# Nanobody substitutions against a bacterial GTPase-associated adaptor domain

This site poses a mixed chemical problem: a binder must cover exposed aromatic and aliphatic side chains while accommodating the charged and polar groups among them. The surface is mostly helical and belongs to a GTPase-associated adaptor domain-containing protein from Betaproteobacteria.

Target sequence: MEAVAREVPPSPPTEADVTEPSTDNLVFRFWQLSGSQMRDIALELGLITKADLKVPPHQRYHSALKLAREKGLLVELAKEIEKREKCA

Starting nanobody: DVQLVESGGGLVQAGGSLRLSCAASGFPLSDFYTYWGRQAPGKGREWVSGIFAFDGTTYYADSVKGRFTISRDNAKNTLYLQMNNLKPEDTALYYCARREDSDLDFIYWGQGTQVTVSS

Folding the sequences together gives this model.
Amino acid sequence: MEAVAREVPPSPPTEADVTEPSTDNLVFRFWQLSGSQMRDIALELGLITKADLKVPPHQRYHSALKLAREKGLLVELAKEIEKREKCA
Amino acid sequence: DVQLVESGGGLVQAGGSLRLSCAASGFPLSDFYTYWGRQAPGKGREWVSGIFAFDGTTYYADSVKGRFTISRDNAKNTLYLQMNNLKPEDTALYYCARREDSDLDFIYWGQGTQVTVSS
Repeated sequence: MEAVAREVPPSPPTEADVTEPSTDNLVFRFWQLSGSQMRDIALELGLITKADLKVPPHQRYHSALKLAREKGLLVELAKEIEKREKCA
Repeated sequence: DVQLVESGGGLVQAGGSLRLSCAASGFPLSDFYTYWGRQAPGKGREWVSGIFAFDGTTYYADSVKGRFTISRDNAKNTLYLQMNNLKPEDTALYYCARREDSDLDFIYWGQGTQVTVSS
């Protein structure tokens, strides 16, 4: 019998078992947003300051994404990306 | 003028390997985030792997992680995708891409190179 699709897994997930947003997938999705959306997200999450807007965009957002990982903001980043994808 | 030219595609049996190349001109790969995407027949575009400017940090789609390796040769200004343990579902047109520097509103991409994996 083919496995039936389940809404809930057979056992409760632990933090080790919980599917987290793939960092790699978030990096790609972030780079698909408009420049203004990337800027707004990075400012809202404190990943860049207004002074950083003078830094070339590829360097600016490379550093911002590394900082998001280091500060543990990947869930928040995923939520902000998703908001903009829904409003596209 | 920014130009990206992909090559290295072909027909290969499942389990085989291919190495794709993307020759870039008009910009140094070391300064830009660049990536490989693919589009299978009758499906939307899917990102595959990216490599960041400067430190060369690499990123992979879950479906290819462990099997594909992105790299670049800054001296040749060429991006590579080493594809191992190929599967029929990897069959697609593969293209390399880069966002513009200002405004970030355009994506530059090449015409792509076809990869066909027979079972």

All structures are modelled, and all binding effects are predicted from them rather than measured. Numbering is sequential along each chain and follows no antibody scheme.

Initially, the binder's CDR1 meets target Phe28, Trp31 and His58, and CDR2 reaches from target Asp24 to Lys66. CDR3 covers target Trp31 and the area around Met38, while the framework also touches target Asp24 and Phe28.

## Trial 1: Phe54→Tyr/Tyr59→Arg/Asp101→Leu

With Phe54→Tyr/Tyr59→Arg/Asp101→Leu, predicted binding goes down sharply from the start. Beforehand, binder Phe54 rests on target Gln59, and binder Tyr59 on target Asp24 and Val27. The variant cannot be placed reliably, so its contacts offer no explanation.

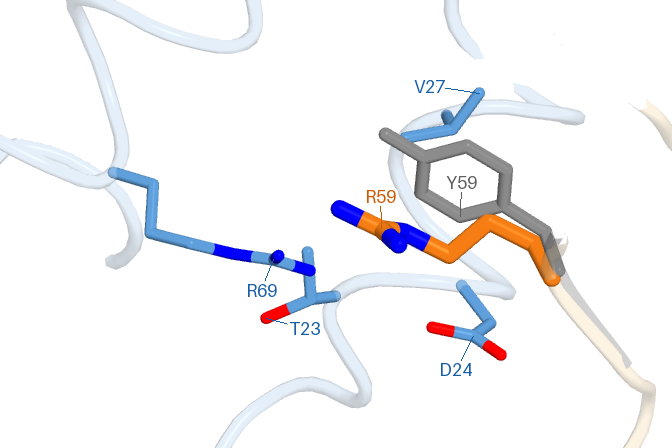
Tyr59→Arg on the earlier pose near target Asp24 and Val27, with the old side chain gray, the new orange and target residues blue. Dashes in these pictures mark polar contacts in a single prediction; only those that persist from model to model count as bonds in the text.

## Trial 2: Tyr33→His/Arg99→Lys/Glu100→Asp

Tyr33→His/Arg99→Lys/Glu100→Asp is predicted to bind more tightly than the start, and all three substitutions carry forward. Binder His33 and Lys99 preserve their predecessors' contacts, including hydrogen bonds from position 99 to the backbone of target Trp31 and Leu33. Binder Asp100 adds a backbone hydrogen bond to target His58, and binder Asp105 now bonds to target Gly35's backbone. These additions may explain the gain.

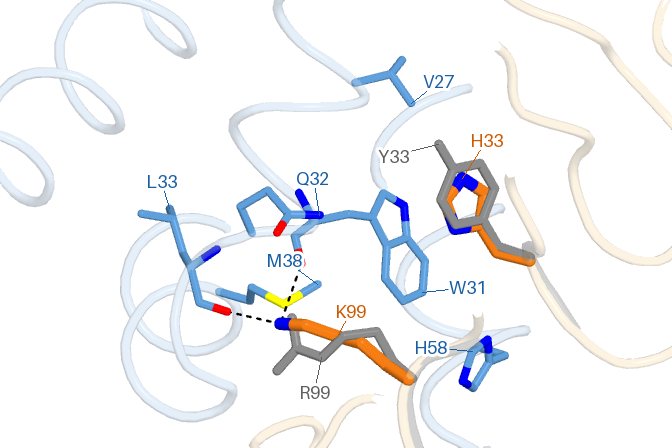
Arg99→Lys and Tyr33→His near target Trp31, Leu33 and His58.

## Trial 3: Leu104→Val/Phe106→Val

The computed binding outlook for Leu104→Val/Phe106→Val is negative against the best design so far. Binder Leu104 nestles among target Trp31, Met38, Pro57 and Tyr61, a hydrophobic patch that valine seems too short to reach. Binder Asp100 also loses its hydrogen bond. Neither residue at binder position 106 makes lasting contact.

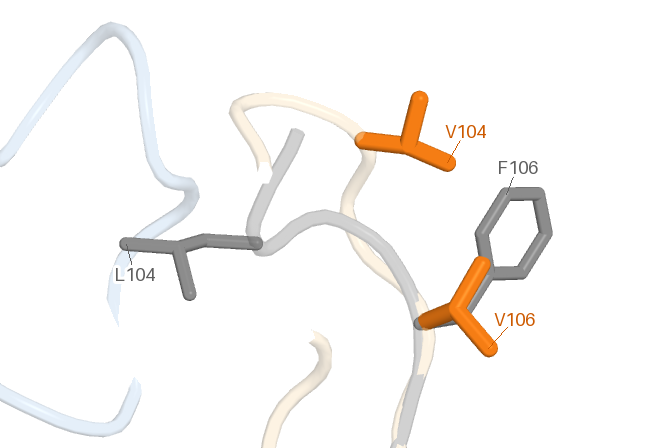
Leu104→Val/Phe106→Val, with no target residue near enough to draw.

## Trial 4: Tyr35→Thr/Ser102→Thr

With Tyr35→Thr/Ser102→Thr in place, predicted binding about matches the best design so far, which stands. Binder position 35 loses its contact with target Phe28, suggesting that this contact is dispensable here. Binder position 102 only grazes target Pro57 either way.

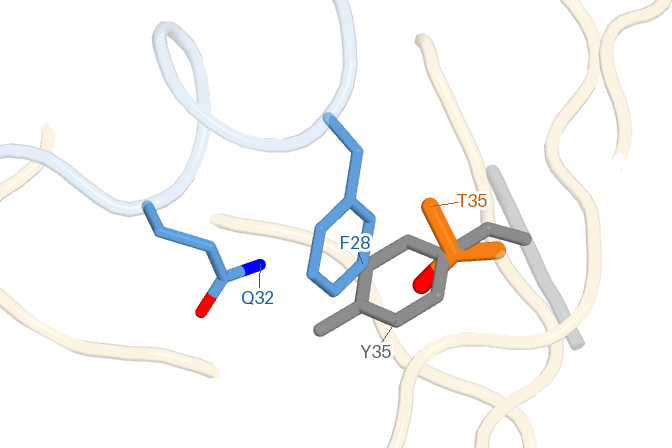
Tyr35→Thr beside target Phe28 and Gln32.

## Trial 5: Lys99→Ser/Asp100→Val/Asp103→Asn

Lys99→Ser/Asp100→Val/Asp103→Asn makes for a far worse predicted binder, with no dependable pose. Serine probably cannot reach the backbone of target Trp31 and Leu33 as lysine does, though removing two negative charges from CDR3 may also matter.

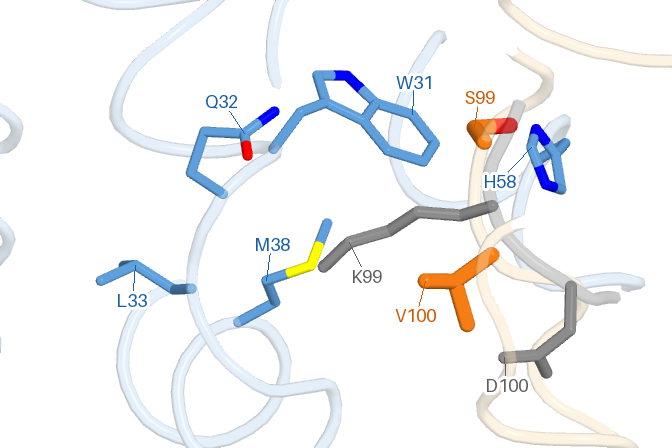
Lys99→Ser and Asp100→Val on the earlier pose, near target Trp31, Leu33 and His58.

## Trial 6: Phe54→Asn/Tyr59→Met/Lys99→Ala

Through Phe54→Asn/Tyr59→Met/Lys99→Ala, predicted affinity falls steeply. The binder gives up the lysine's amino group and two rings that cover target Gln59, Asp24, Val27 and Phe28. Any of these losses could be responsible, and no reliable pose distinguishes them.

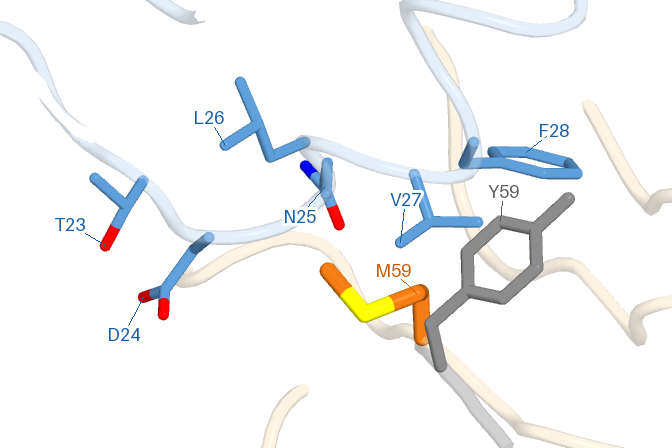
Tyr59→Met near target Asp24, Val27 and Phe28.

## Trial 7: Leu104→Lys/Asp105→Tyr/Tyr108→Lys

With Leu104→Lys/Asp105→Tyr/Tyr108→Lys, modelled binding goes far down. Binder Lys104 leaves the hydrophobic patch, plausibly because burying a charge there is costly. Binder Tyr105 trades a hydrogen bond to target Gly35 for one to Gln32 and lies along target residues 32 to 34, apparently without compensating. Binder position 108 stays out of steady contact.

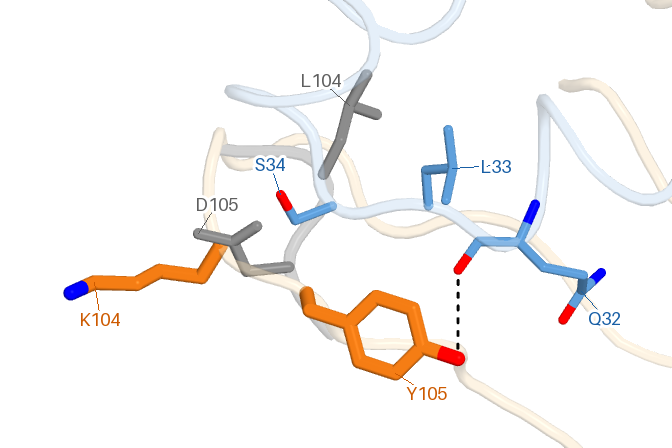
Leu104→Lys and Asp105→Tyr with target Gln32, Leu33 and Ser34.

## Trial 8: Ala53→His/Asp105→Glu/Ile107→Trp

Ala53→His/Asp105→Glu/Ile107→Trp is expected to bind more tightly than the trial 2 design and becomes the best design so far. Binder Trp107 reaches target Trp31, which isoleucine does not, while binder Glu105 keeps the bond to target Gly35. Binder His53 has no stable partner. The added aromatic contact may help, but the pose also shifts: binder His33 gains a hydrogen bond to target His62, and binder Phe52 leaves target Trp31 and Leu65.

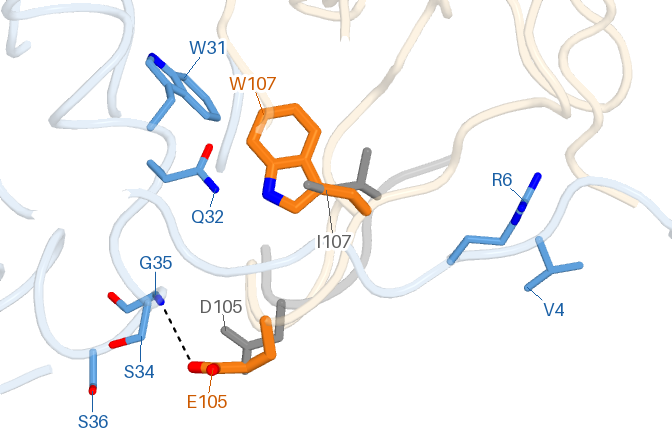
Asp105→Glu and Ile107→Trp near target Trp31, Gln32 and Gly35.

## Trial 9: Asp31→Tyr/Tyr35→Met/Tyr59→His

The predicted binding outlook for Asp31→Tyr/Tyr35→Met/Tyr59→His is strongly negative. In a shifted pose, binder Met35 loses tyrosine's contacts with target Phe28 and Trp31, and binder His59 leaves target Asp24 and Val27 for Asn25. Binder Tyr31 gains a backbone hydrogen bond to target Gln59, but the lost packing may outweigh it.

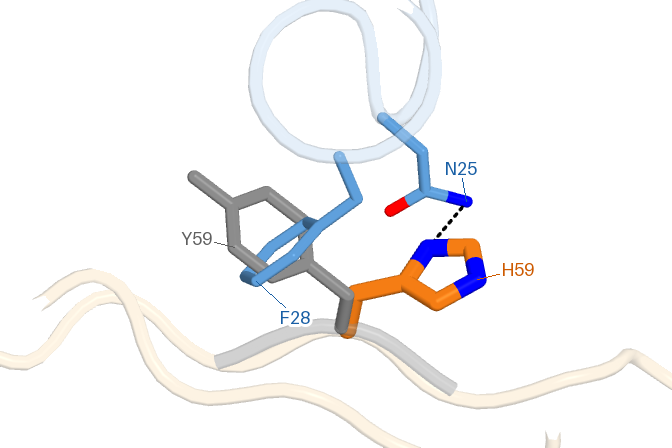
Tyr59→His beside target Asn25 and Phe28.

## Trial 10: Asp101→Tyr/Trp107→His

With Asp101→Tyr/Trp107→His in place, modelled engagement is far worse than in the best design so far, and the pose is uncertain. Histidine offers target Trp31 a smaller ring, while tyrosine might crowd target Pro57 and His58, which aspartate only brushes. Neither substitution is tested alone.

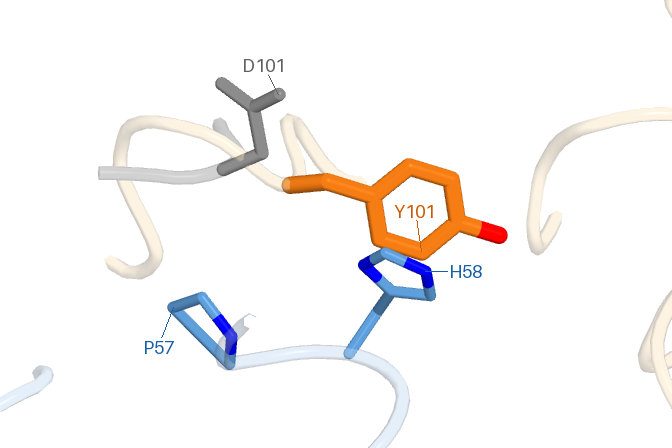
Asp101→Tyr beside target Pro57 and His58.

## Trial 11: Phe52→Leu/Asp100→Pro/Asp103→Asn

Phe52→Leu/Asp100→Pro/Asp103→Asn makes for a much poorer predicted binder that lacks a trustworthy pose. Leucine removes a ring lying against target His58, Gln59 and His62. Proline restricts the backbone and lacks an amide hydrogen, so it could disrupt the bond from binder position 100 to target His58.

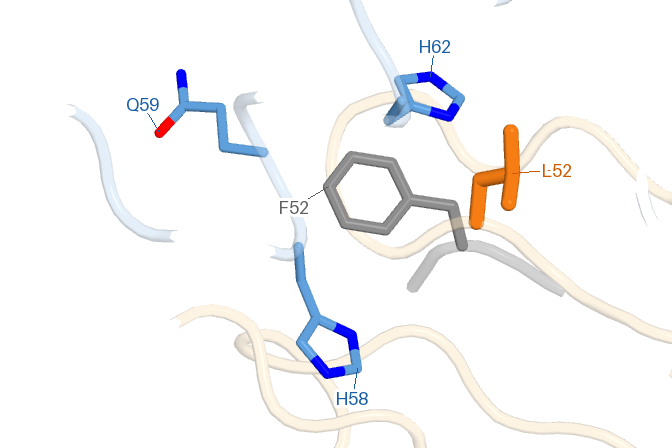
Phe52→Leu on the earlier pose, near target His58, Gln59 and His62.

## Trial 12: His33→Phe/Glu105→Asp/Trp107→Val

Through His33→Phe/Glu105→Asp/Trp107→Val, predicted affinity holds roughly steady, and the trial 8 design stays. Binder Phe33 keeps contact with target Trp31 and His58 but cannot hydrogen-bond to His62. Binder Asp105 still bonds to target Gly35, while binder Val107 falls short of target Trp31. A pose shift brings binder Trp47 against that ring, perhaps offsetting the loss.

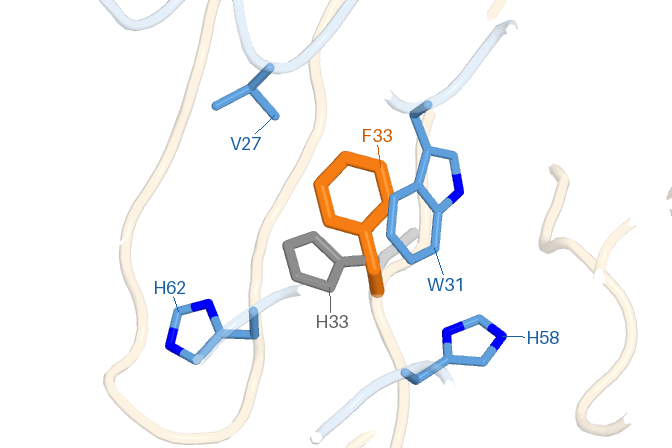
His33→Phe among target Val27, Trp31, His58 and His62.

## Trial 13: His33→Phe/His53→Ala

With His33→Phe/His53→Ala, predicted binding goes up, and both substitutions carry forward. Binder Phe33 again gives up the bond to target His62, this time with binder Glu105 and Trp107 retained. A nonpolar ring may suit target Trp31 better than histidine does. Binder position 53 makes no steady contact either way, though an indirect effect is possible. Binder Trp47 also moves its contacts from target Gln32 to Asp24 and Asn25.

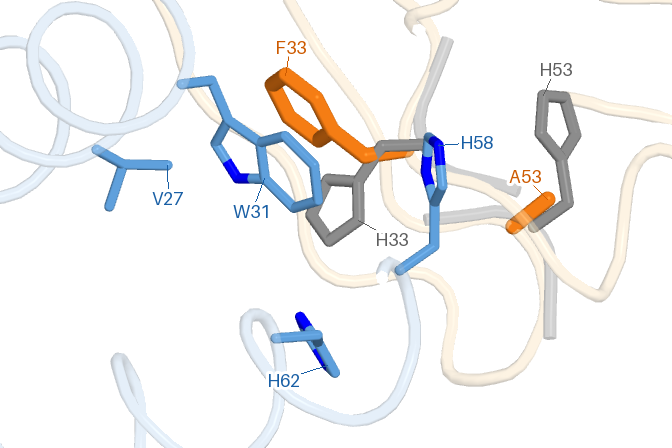
His33→Phe/His53→Ala with target Val27, Trp31, His58 and His62.

## Trial 14: Tyr35→Arg/Phe52→Ser/Asp101→Ala

Tyr35→Arg/Phe52→Ser/Asp101→Ala is predicted to bind more loosely than the best design so far. Binder Arg35 still touches target Phe28 and adds a hydrogen bond to Gln32, while binder position 101 stays peripheral. Binder Ser52 loses the ring's contacts with target His58 and His62, a plausible cause, and binder Asp55 loses its hydrogen bond to target His62.

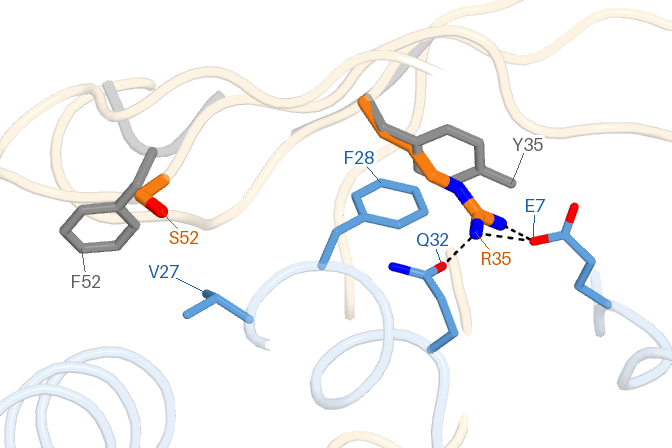
Tyr35→Arg and Phe52→Ser with target Val27, Phe28 and Gln32.

## Trial 15: Phe52→His/Asp55→Thr

The computed binding outlook for Phe52→His/Asp55→Thr is strongly negative. Binder His52 hydrogen-bonds to target His62 but no longer covers His58. Neutral binder Thr55 forfeits both the salt bridge to target Lys66 and a hydrogen bond to His62, which probably contributes to the drop.

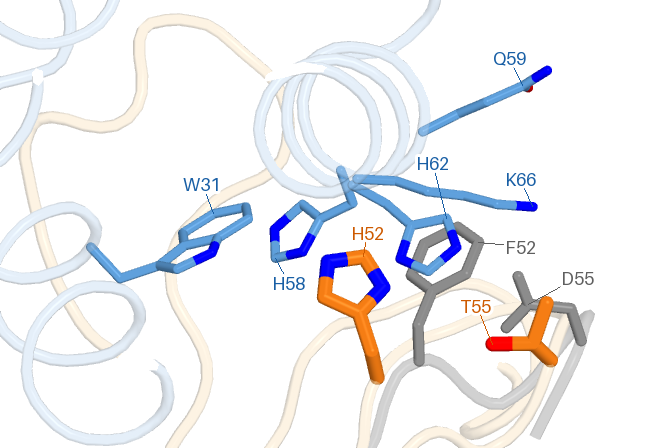
Phe52→His/Asp55→Thr near target His58, His62 and Lys66.

## Trial 16: Thr57→Ala/Tyr59→Val

With Thr57→Ala/Tyr59→Val in place, predicted engagement is worse than in the best design so far. Binder Ala57 loses contact with target His62, whereas binder Val59 still meets target Asp24 and Val27 and adds Phe28. Binder Phe52 also slips off target His58, so thinner coverage of the two histidines may be the cost.

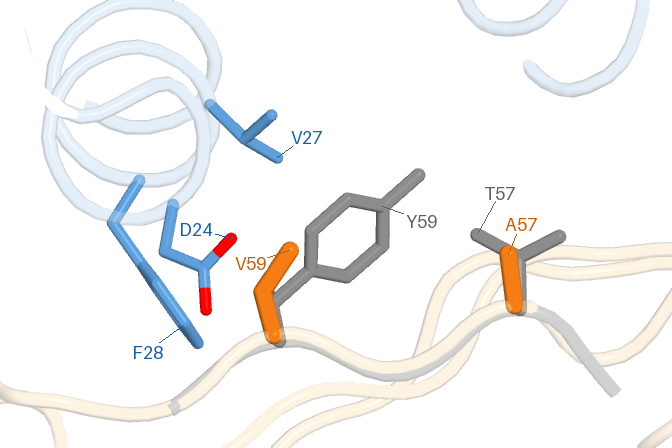
Thr57→Ala/Tyr59→Val with target Asp24, Val27 and Phe28.

## Overall: Tyr33→Phe/Arg99→Lys/Glu100→Asp/Asp105→Glu/Ile107→Trp

The trial 13 design is the best overall, with a confidently modelled interface and far better predicted binding than the start.

Final sequence: DVQLVESGGGLVQAGGSLRLSCAASGFPLSDFFTYWGRQAPGKGREWVSGIFAFDGTTYYADSVKGRFTISRDNAKNTLYLQMNNLKPEDTALYYCARKDDSDLEFWYWGQGTQVTVSS

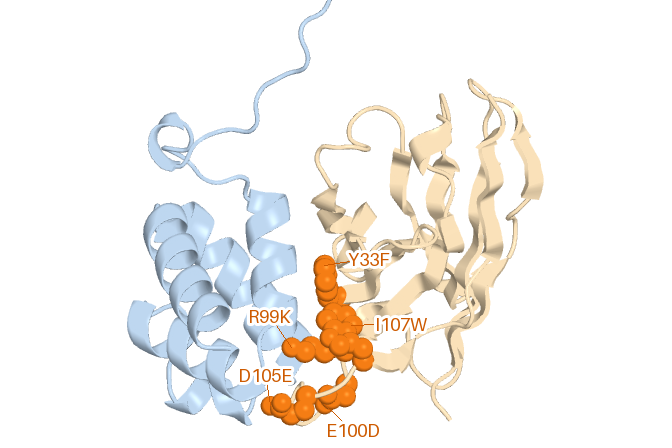
The final complex, with the target pale blue, the binder pale orange and side chains that differ from the start as orange spheres.

The predictions favor surrounding target Trp31 with aromatic rings at binder positions 33 and 107, plus a long cationic side chain at 99 that reaches the target backbone. They favor leucine at binder position 104 against target Met38, Pro57 and Tyr61. Binder Asp100 bonds through its backbone to target His58, and either acid at binder position 105 reaches target Gly35.

In the binder's CDR2, the favored set is Phe52 and Thr57 against the target histidines, Asp55 opposite target Lys66, and Tyr59 over target Asp24 and Val27. Because substitutions come in groups, each preference is an inference. The predictions argue against shortening or charging binder position 104, putting a small residue at 99, replacing the phenyl ring at 52, or neutralizing 55.